The target was a bacterial protein of the NIPSNAP family. Its binding site combined an exposed β-strand with neighbouring helices bearing aromatic, aliphatic and charged side chains.

Target sequence: MRTVEILQYTLRKGSGAAFHAIMQEISVPLHQSHGIDVVSFGNSLDDLDCYYLIRAFDSAKSMTAVLDAFYASADWRSGPREDIIGSIENCIKTVISLPSESVKGLRMQS

Starting sequence of the 91-residue minibinder: DTLHVFFAVFDERGRRYSVRARVEILRDPRGEWVFDADMEIRRGGEVYRLRARYDDPMELLAASPVEAAPPRDVAREVIEEMRQQILYSFG

Backbone model:
């Protein structure tokens, strides 16, 4: 079983493409360098200013420890933080438990 | 700019309280990020309302009940969990 965090953003109008560039080029690679499993992310097919992010962790406790360290890091704080926070108009977050096989099925290919 | 967050906390007796929060993302006069959380806390028929404000890097600036105050141990857990939930909402 994996702890899976699903985020859905509404972004500032017209910012969806720029936000995705930041996620793809900076934030997701930064997550990965910190050992965070980014399962899938991207703009909604219906609206570029609607965006999703799926992250997976070994447990809820592991999620807390890893995310605290990531968001405290200089790489995050002096890197994408300002642009990411400034782009978010609305966010809804759900944390669920899924079998590892289900997470494999959600994983985007890169 | 708004975050919508749902989580649970437990009091020292293990009773579960659910929390539904709306967080405003704001700027202070110096241009630093400020986060205003408006939280609804529920257990059965019990309903409480709590507001908290956090700065960058997510230090608690203020907290106050809006209506009936939750038990002190519940309030403490909610304030700490809300801080984490705001932080974890960033991509």
């Amino acid at each position: 079983m994996r702890t899976v965090e699903i985020l859905q953003y509404t972004l500032r109008k017209g910012s969806g493409a720029a936000f995705h560039a930041i996620m793809q080029e900076i934030s997701v690679p930064l997550h990965q360098s910190h050992g965070i499993d980014v399962v899938s992310f991207g703009n909604s097919l219906d609206d570029l200013d609607c965006y999703y992010l799926i992250r997976a962790f070994d447990s809820a406790k592991s999620m807390t420890a890893v995310l605290d360290a990531f968001y405290a890091s200089a790489d995050w704080r002096s890197g994408p933080r300002e642009d990411i926070i400034g782009s978010i108009e609305n966010c809804i977050k759900t944390v669920i438990s899924l079998p590892s096989e289900s997470v494999k099925g959600l994983r985007m290919q890169s | 700019d708004t975050l919508h967050v749902f989580f649970a906390v437990f009091d020292e007796r293990g009773r579960r309280y659910s929390v539904r929060a709306r967080v405003e993302i704001l700027r202070d006069p110096r241009g630093e990020w400020v986060f205003d959380a408006d939280m609804e806390i529920r257990r059965g028929g019990e309903v409480y309302r709590l507001r908290a404000r956090y700065d960058d890097p997510m230090e608690l600036l203020a907290a106050s009940p809006v209506e009936a105050a939750p038990p002190r141990d519940v309030a403490r857990e909610v304030i700490e969990e809300m801080r984490q939930q705001i932080l974890y909402s960033f991509g």

The binder's first strand paired with target residues E89 to C91, while the end of its helix and its C-terminal tail lay against target Y9, Y71 and W76. All structures and binding effects described here were predicted by computation, and none was measured. Each design was compared with the baseline, the best sequence up to that point.

The first swap, G91N, replaced the binder's terminal glycine, whose backbone hydrogen-bonded to target Y9 and S27. This form was predicted to perform far worse than the baseline. No reliable bound arrangement emerged, perhaps because the site left little room for a side chain.

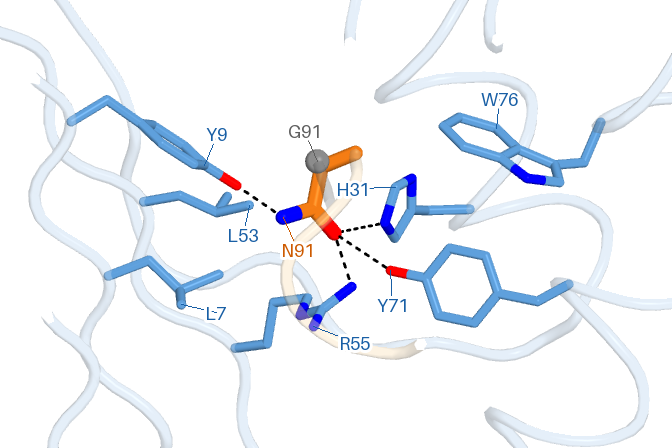
G91N near target Y9, H31 and R55, with the old side chain in gray, the new one in orange and target residues in blue. These views use one predicted model apiece and draw its polar contacts as dashes; the text goes by what most predictions agree on, which may be fewer bonds.

L87E changed a helix leucine that rested against target Y71. Predicted affinity rose, and the design became the baseline. The glutamate kept that contact while adding a hydrogen bond to target W76 and a salt bridge to target R81. Its methylenes probably did the leucine's packing while its carboxylate reached polar partners.

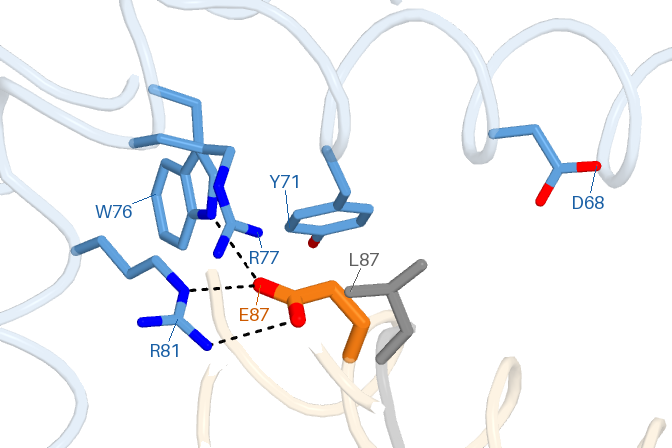
L87E beside target Y71, W76 and R81.

L3K altered a first-strand leucine that touched target C91. The computed verdict for binding was impairment. The lysine hydrogen-bonded to the backbone of target I85 and I88, but pairing with target E89 passed from binder T2 to H4, suggesting an unfavorable shift of the strand.

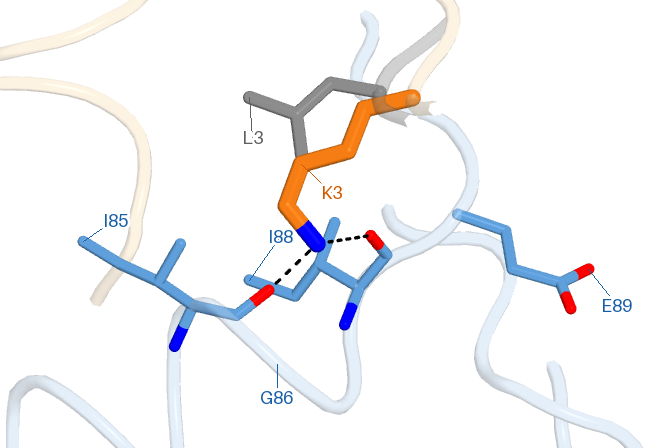
L3K near target I85, I88 and E89, with the old binder laid onto the new pose.

Q84K+S89W replaced a glutamine that grazed target D68 and a serine whose backbone bonded to target Y9. The pair performed far worse than the baseline in the prediction, and the binder could not be placed with confidence. The bulky tryptophan may have crowded the site, although neither swap was tested alone.

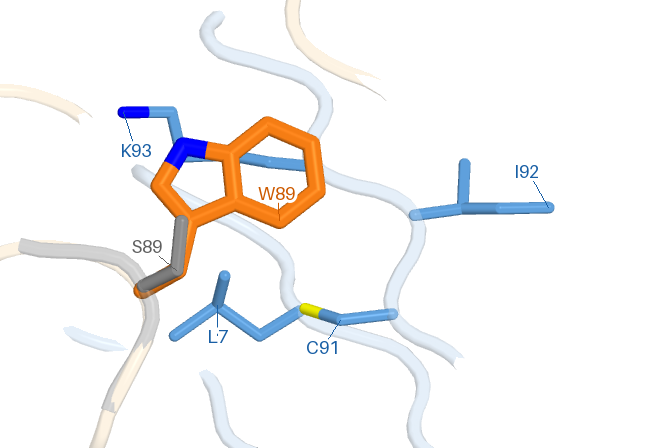
S89W near target L7, C91 and K93.

F90V changed the tail phenylalanine nestled among target W76, I85 and I88. Modelled affinity fell sharply, and no dependable complex was obtained. Valine was probably too short to fill this hydrophobic pocket.

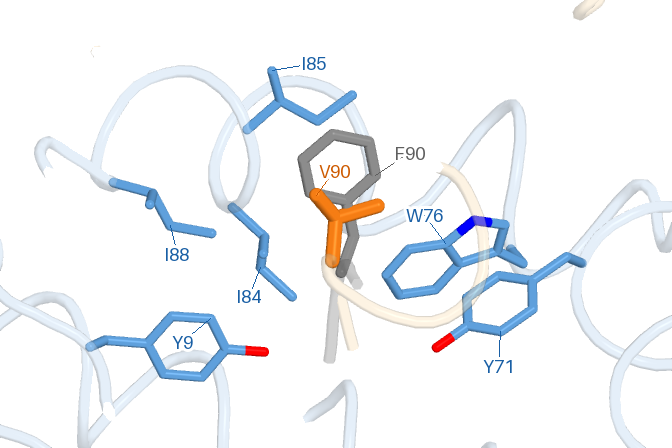
F90V among target Y71, W76, I85 and I88.

W33R replaced a third-strand tryptophan that hydrogen-bonded to target E82 and covered target I85 and G86. Binding was predicted to be impaired. The arginine formed a salt bridge with target E82, but binder R27 lost its own, and the new charge sat near target R81. Repulsion and reduced packing may both have contributed.

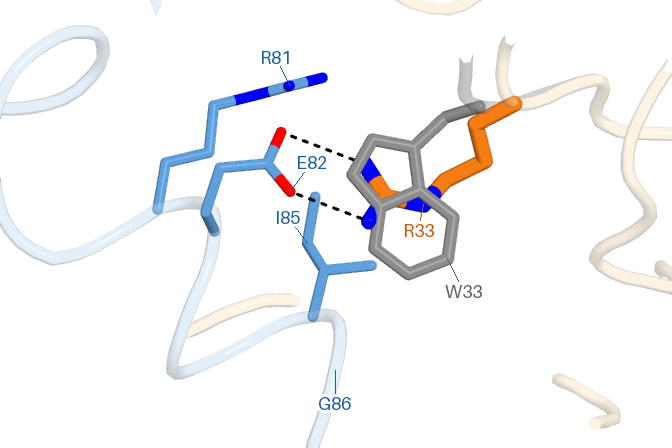
W33R beside target R81, E82, I85 and G86.

D1Y+E87F exchanged two acidic residues: binder D1, which formed a salt bridge with target R12 and touched target E89, and binder E87, which met target Y71, W76 and R81. This form was computed to bind far worse than the baseline. The tyrosine lay against target I85, I88 and E89, and the phenylalanine against target Y71 and A72. That packing apparently could not repay the loss of both salt bridges and of strand pairing with target C91.

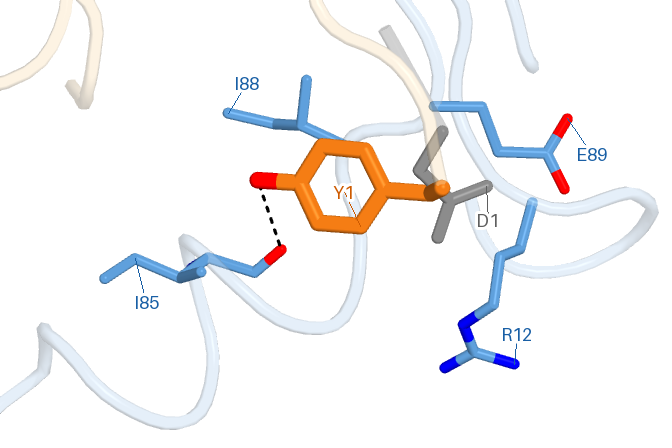
D1Y, from D1Y+E87F, near target R12, I85, I88 and E89.

D1Y+E87N replaced the same two salt-bridging residues, this time with an amide in the helix. Predicted affinity dropped steeply, leaving no trustworthy structure to inspect. Since both D1Y designs also removed binder E87, the loss could not be assigned to either position.

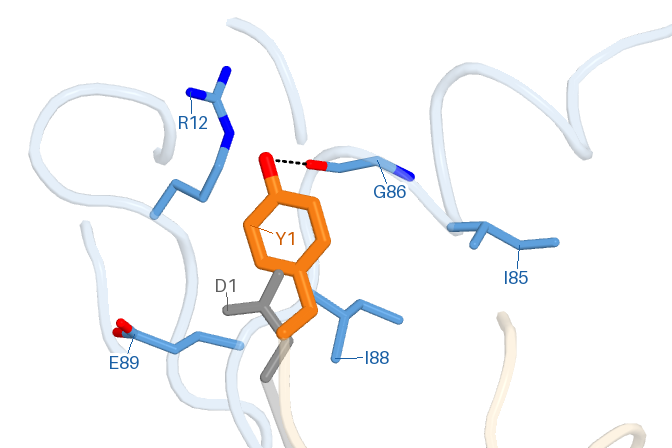
D1Y, from D1Y+E87N, near target R12, G86 and E89.

D1H changed only the N-terminal aspartate, the partner of target R12 and E89. The modelled verdict was essentially no change, and the swap was not kept. Histidine touched target G86 and hydrogen-bonded to the backbone of target I88, which may have offset the lost salt bridge.

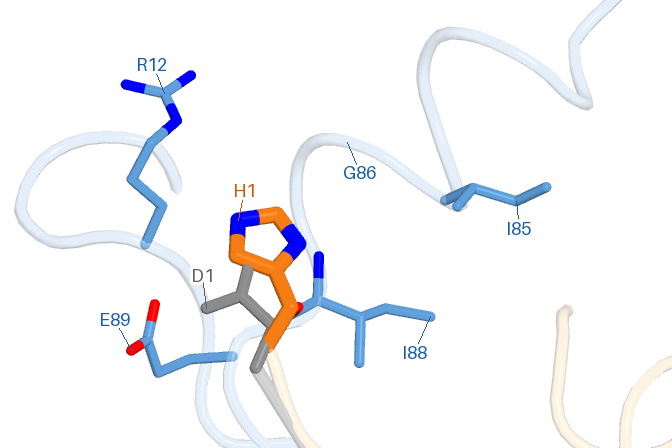
D1H near target R12, G86 and I88.

Y88L replaced a helix tyrosine that lay against target L67, D68 and Y71 and hydrogen-bonded to the backbone of target T64. The leucine form was predicted to perform much worse than the baseline. It still met target L67 and Y71 and kept a backbone bond to target R55, but missed target T64 and D68. The ring's reach and its hydroxyl therefore seemed important.

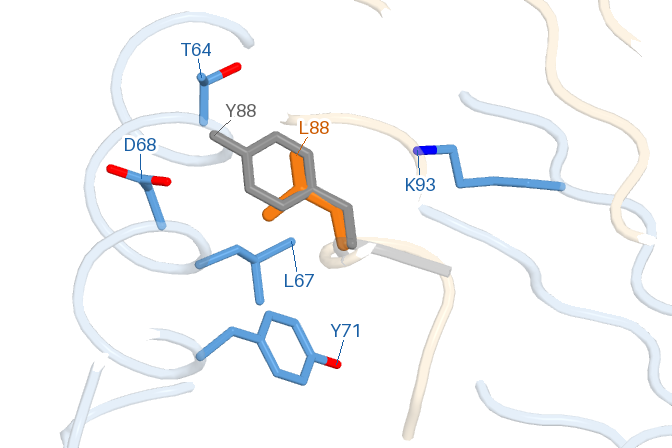
Y88L among target T64, L67, D68 and Y71.

D1S put serine in place of the aspartate paired with target R12. Computed affinity rose, and the swap was carried forward. Serine bonded to the backbone of target I88 while staying against target E89, and binder I25 gained contact with target I85. Histidine had also bonded to that backbone without benefit, so serine's compact fit was the likelier advantage.

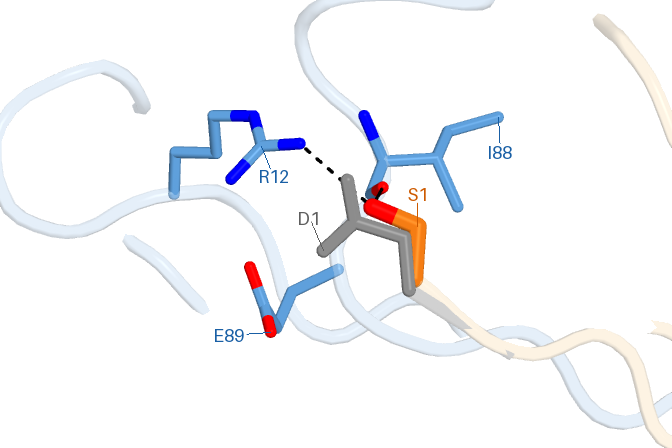
D1S near target R12, I88 and E89.

E87Y exchanged the glutamate that engaged target Y71, W76 and R81. The predicted result was severe impairment of binding. Of those partners, tyrosine retained only Y71, supporting the inference that the carboxylate supplied something packing alone could not.

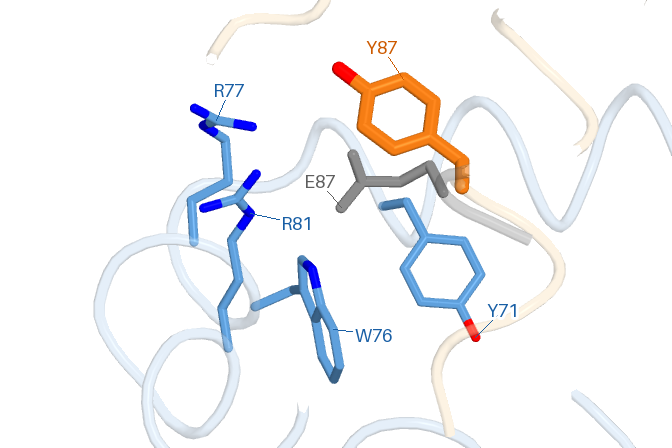
E87Y beside target Y71, W76 and R81.

Q84R altered the helix glutamine that brushed target D68. This form was modelled to bind better than the baseline and took its place. The arginine only skimmed target T64 and D68, so direct contacts did not explain the gain, though longer-range attraction to the aspartate was plausible.

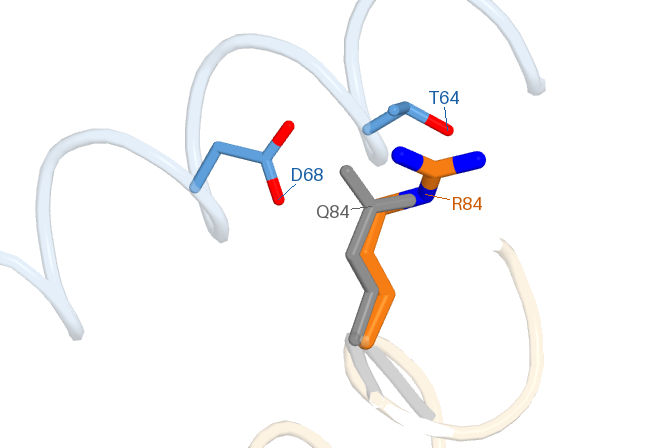
Q84R near target T64 and D68.

S1E+L3F replaced the serine bonded to target I88 and the leucine touching target C91. Predicted affinity fell a long way. The glutamate lacked serine's hydrogen bond, and although the phenylalanine met target N90 and C91, binder T2 and H4 lost contacts along the target strand. Disturbed pairing was a likely cause, with neither swap singled out.

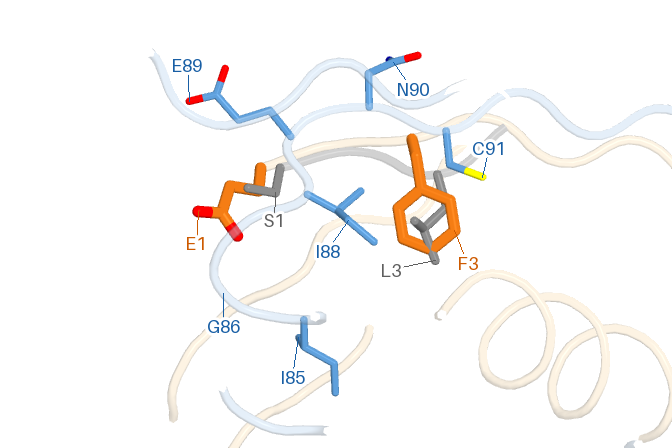
S1E+L3F along target I88, E89, N90 and C91.

F35V changed a third-strand phenylalanine in only slight contact with target R81 and I85. The computed verdict was a large loss of binding. Valine made no lasting target contact, binder F6 left target I92, and binder D56 lost its backbone bond to target R81. The ring may have supported the binder's own structure, holding other residues in position.

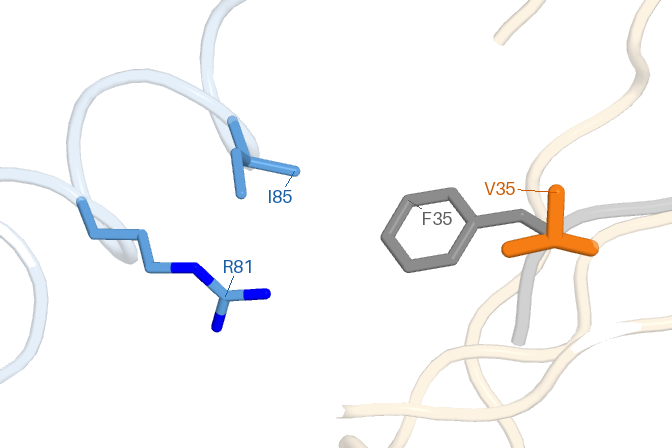
F35V near target R81 and I85.

S89L replaced the helix serine whose backbone bonded to target Y9. The design was predicted to perform worse than the baseline. Leucine kept the bond and pressed against target C91 and K93, but binder L3, H4 and F6 each lost a contact. A larger side chain here probably crowded the paired strands.

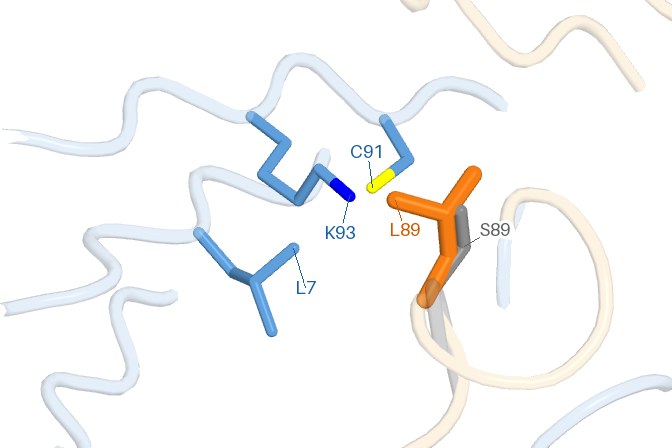
S89L near target L7, C91 and K93.

P57D+Q85G changed a loop proline that grazed target R77 and a helix glutamine that hydrogen-bonded to target K93. Modelled affinity rose, and both swaps entered the baseline. The aspartate formed a salt bridge with target R77, the glycine gave up the hydrogen bond, and binder R83 and R84 both paired with target D68. Better charge matching probably helped, but the two swaps' contributions could not be separated.

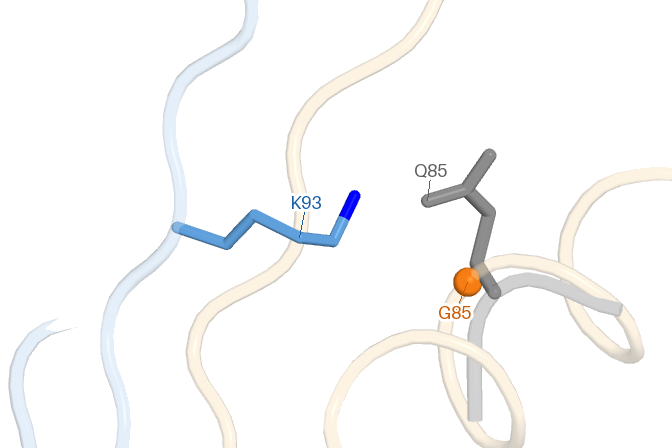
Q85G beside target K93.

R83N replaced one of the helix arginines paired with target D68. Predicted binding was about unchanged, and the baseline stood. Asparagine found no steady partner, but binder R84 settled against the same aspartate and may have been sufficient.

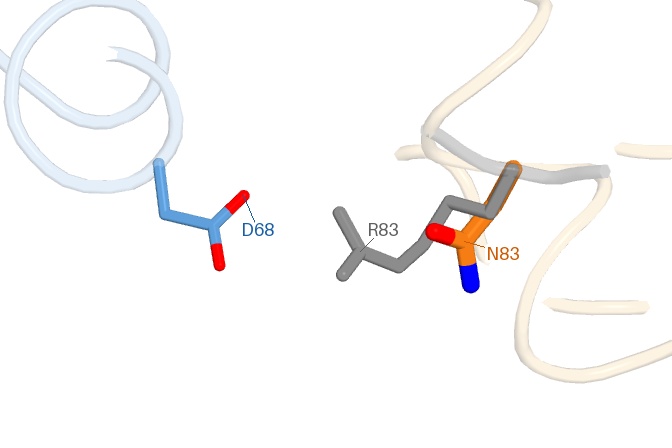
R83N near target D68.

F6L altered a first-strand phenylalanine resting on target I92. This form was computed to bind on a par with the baseline and was not adopted. Leucine made no persistent target contact, suggesting that the ring's packing had contributed little.

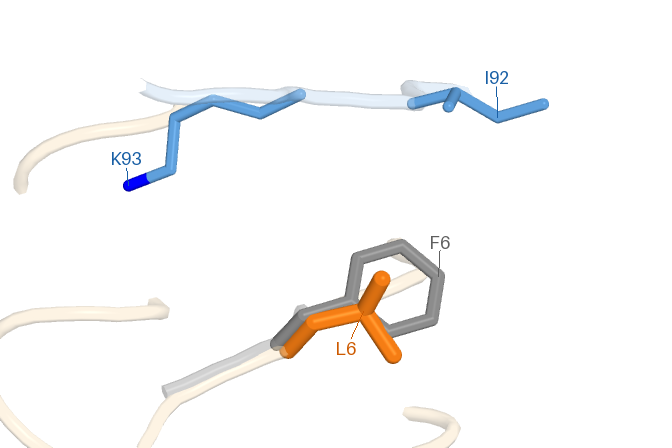
F6L near target I92 and K93.

The best design overall was D1S+P57D+Q84R+Q85G+L87E. It was predicted to bind far better than the start, with a confidently modelled interface.

Final sequence: STLHVFFAVFDERGRRYSVRARVEILRDPRGEWVFDADMEIRRGGEVYRLRARYDDDMELLAASPVEAAPPRDVAREVIEEMRRGIEYSFG

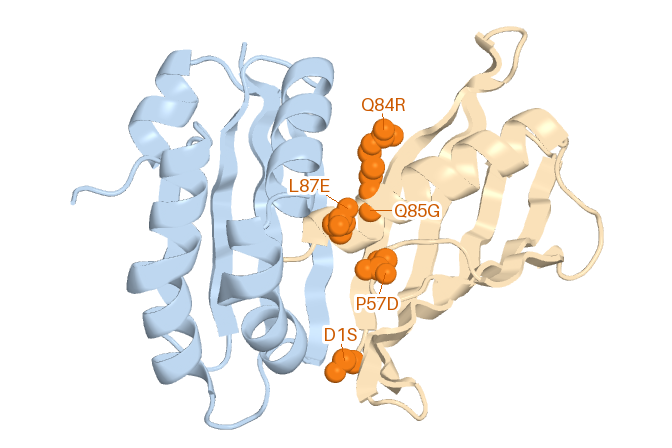
The final complex, with the target in pale blue, the binder in pale orange and side chains that differ from the start as orange spheres.

Taken together, the predictions favored a binder that paired T2 and H4 with the target's exposed strand and set aromatic side chains against its helices. Binder W33 covered target E82, I85 and G86, binder Y88 reached target T64, L67 and Y71, and binder F90 filled the pocket at target W76, I85 and I88. Binder F35 appeared to matter as a support, whereas positions 6 and 83 tolerated the swaps tried.

Around these anchors, the predictions favored serine at binder position 1, arginine at 84 near target D68, and aspartate at 57 facing target R77, the last tested only with glycine at 85. Glutamate was the preferred residue at binder position 87, although its bonds to target W76 and R81 were absent from the final model, where it lay near the like charge of target D68, so the reason remained tentative. The changes to avoid in the binder were shrinking the aromatic residues at 35, 88 and 90, enlarging S89 or G91, placing a positive charge at 3 or 33, and putting an aromatic ring at 87.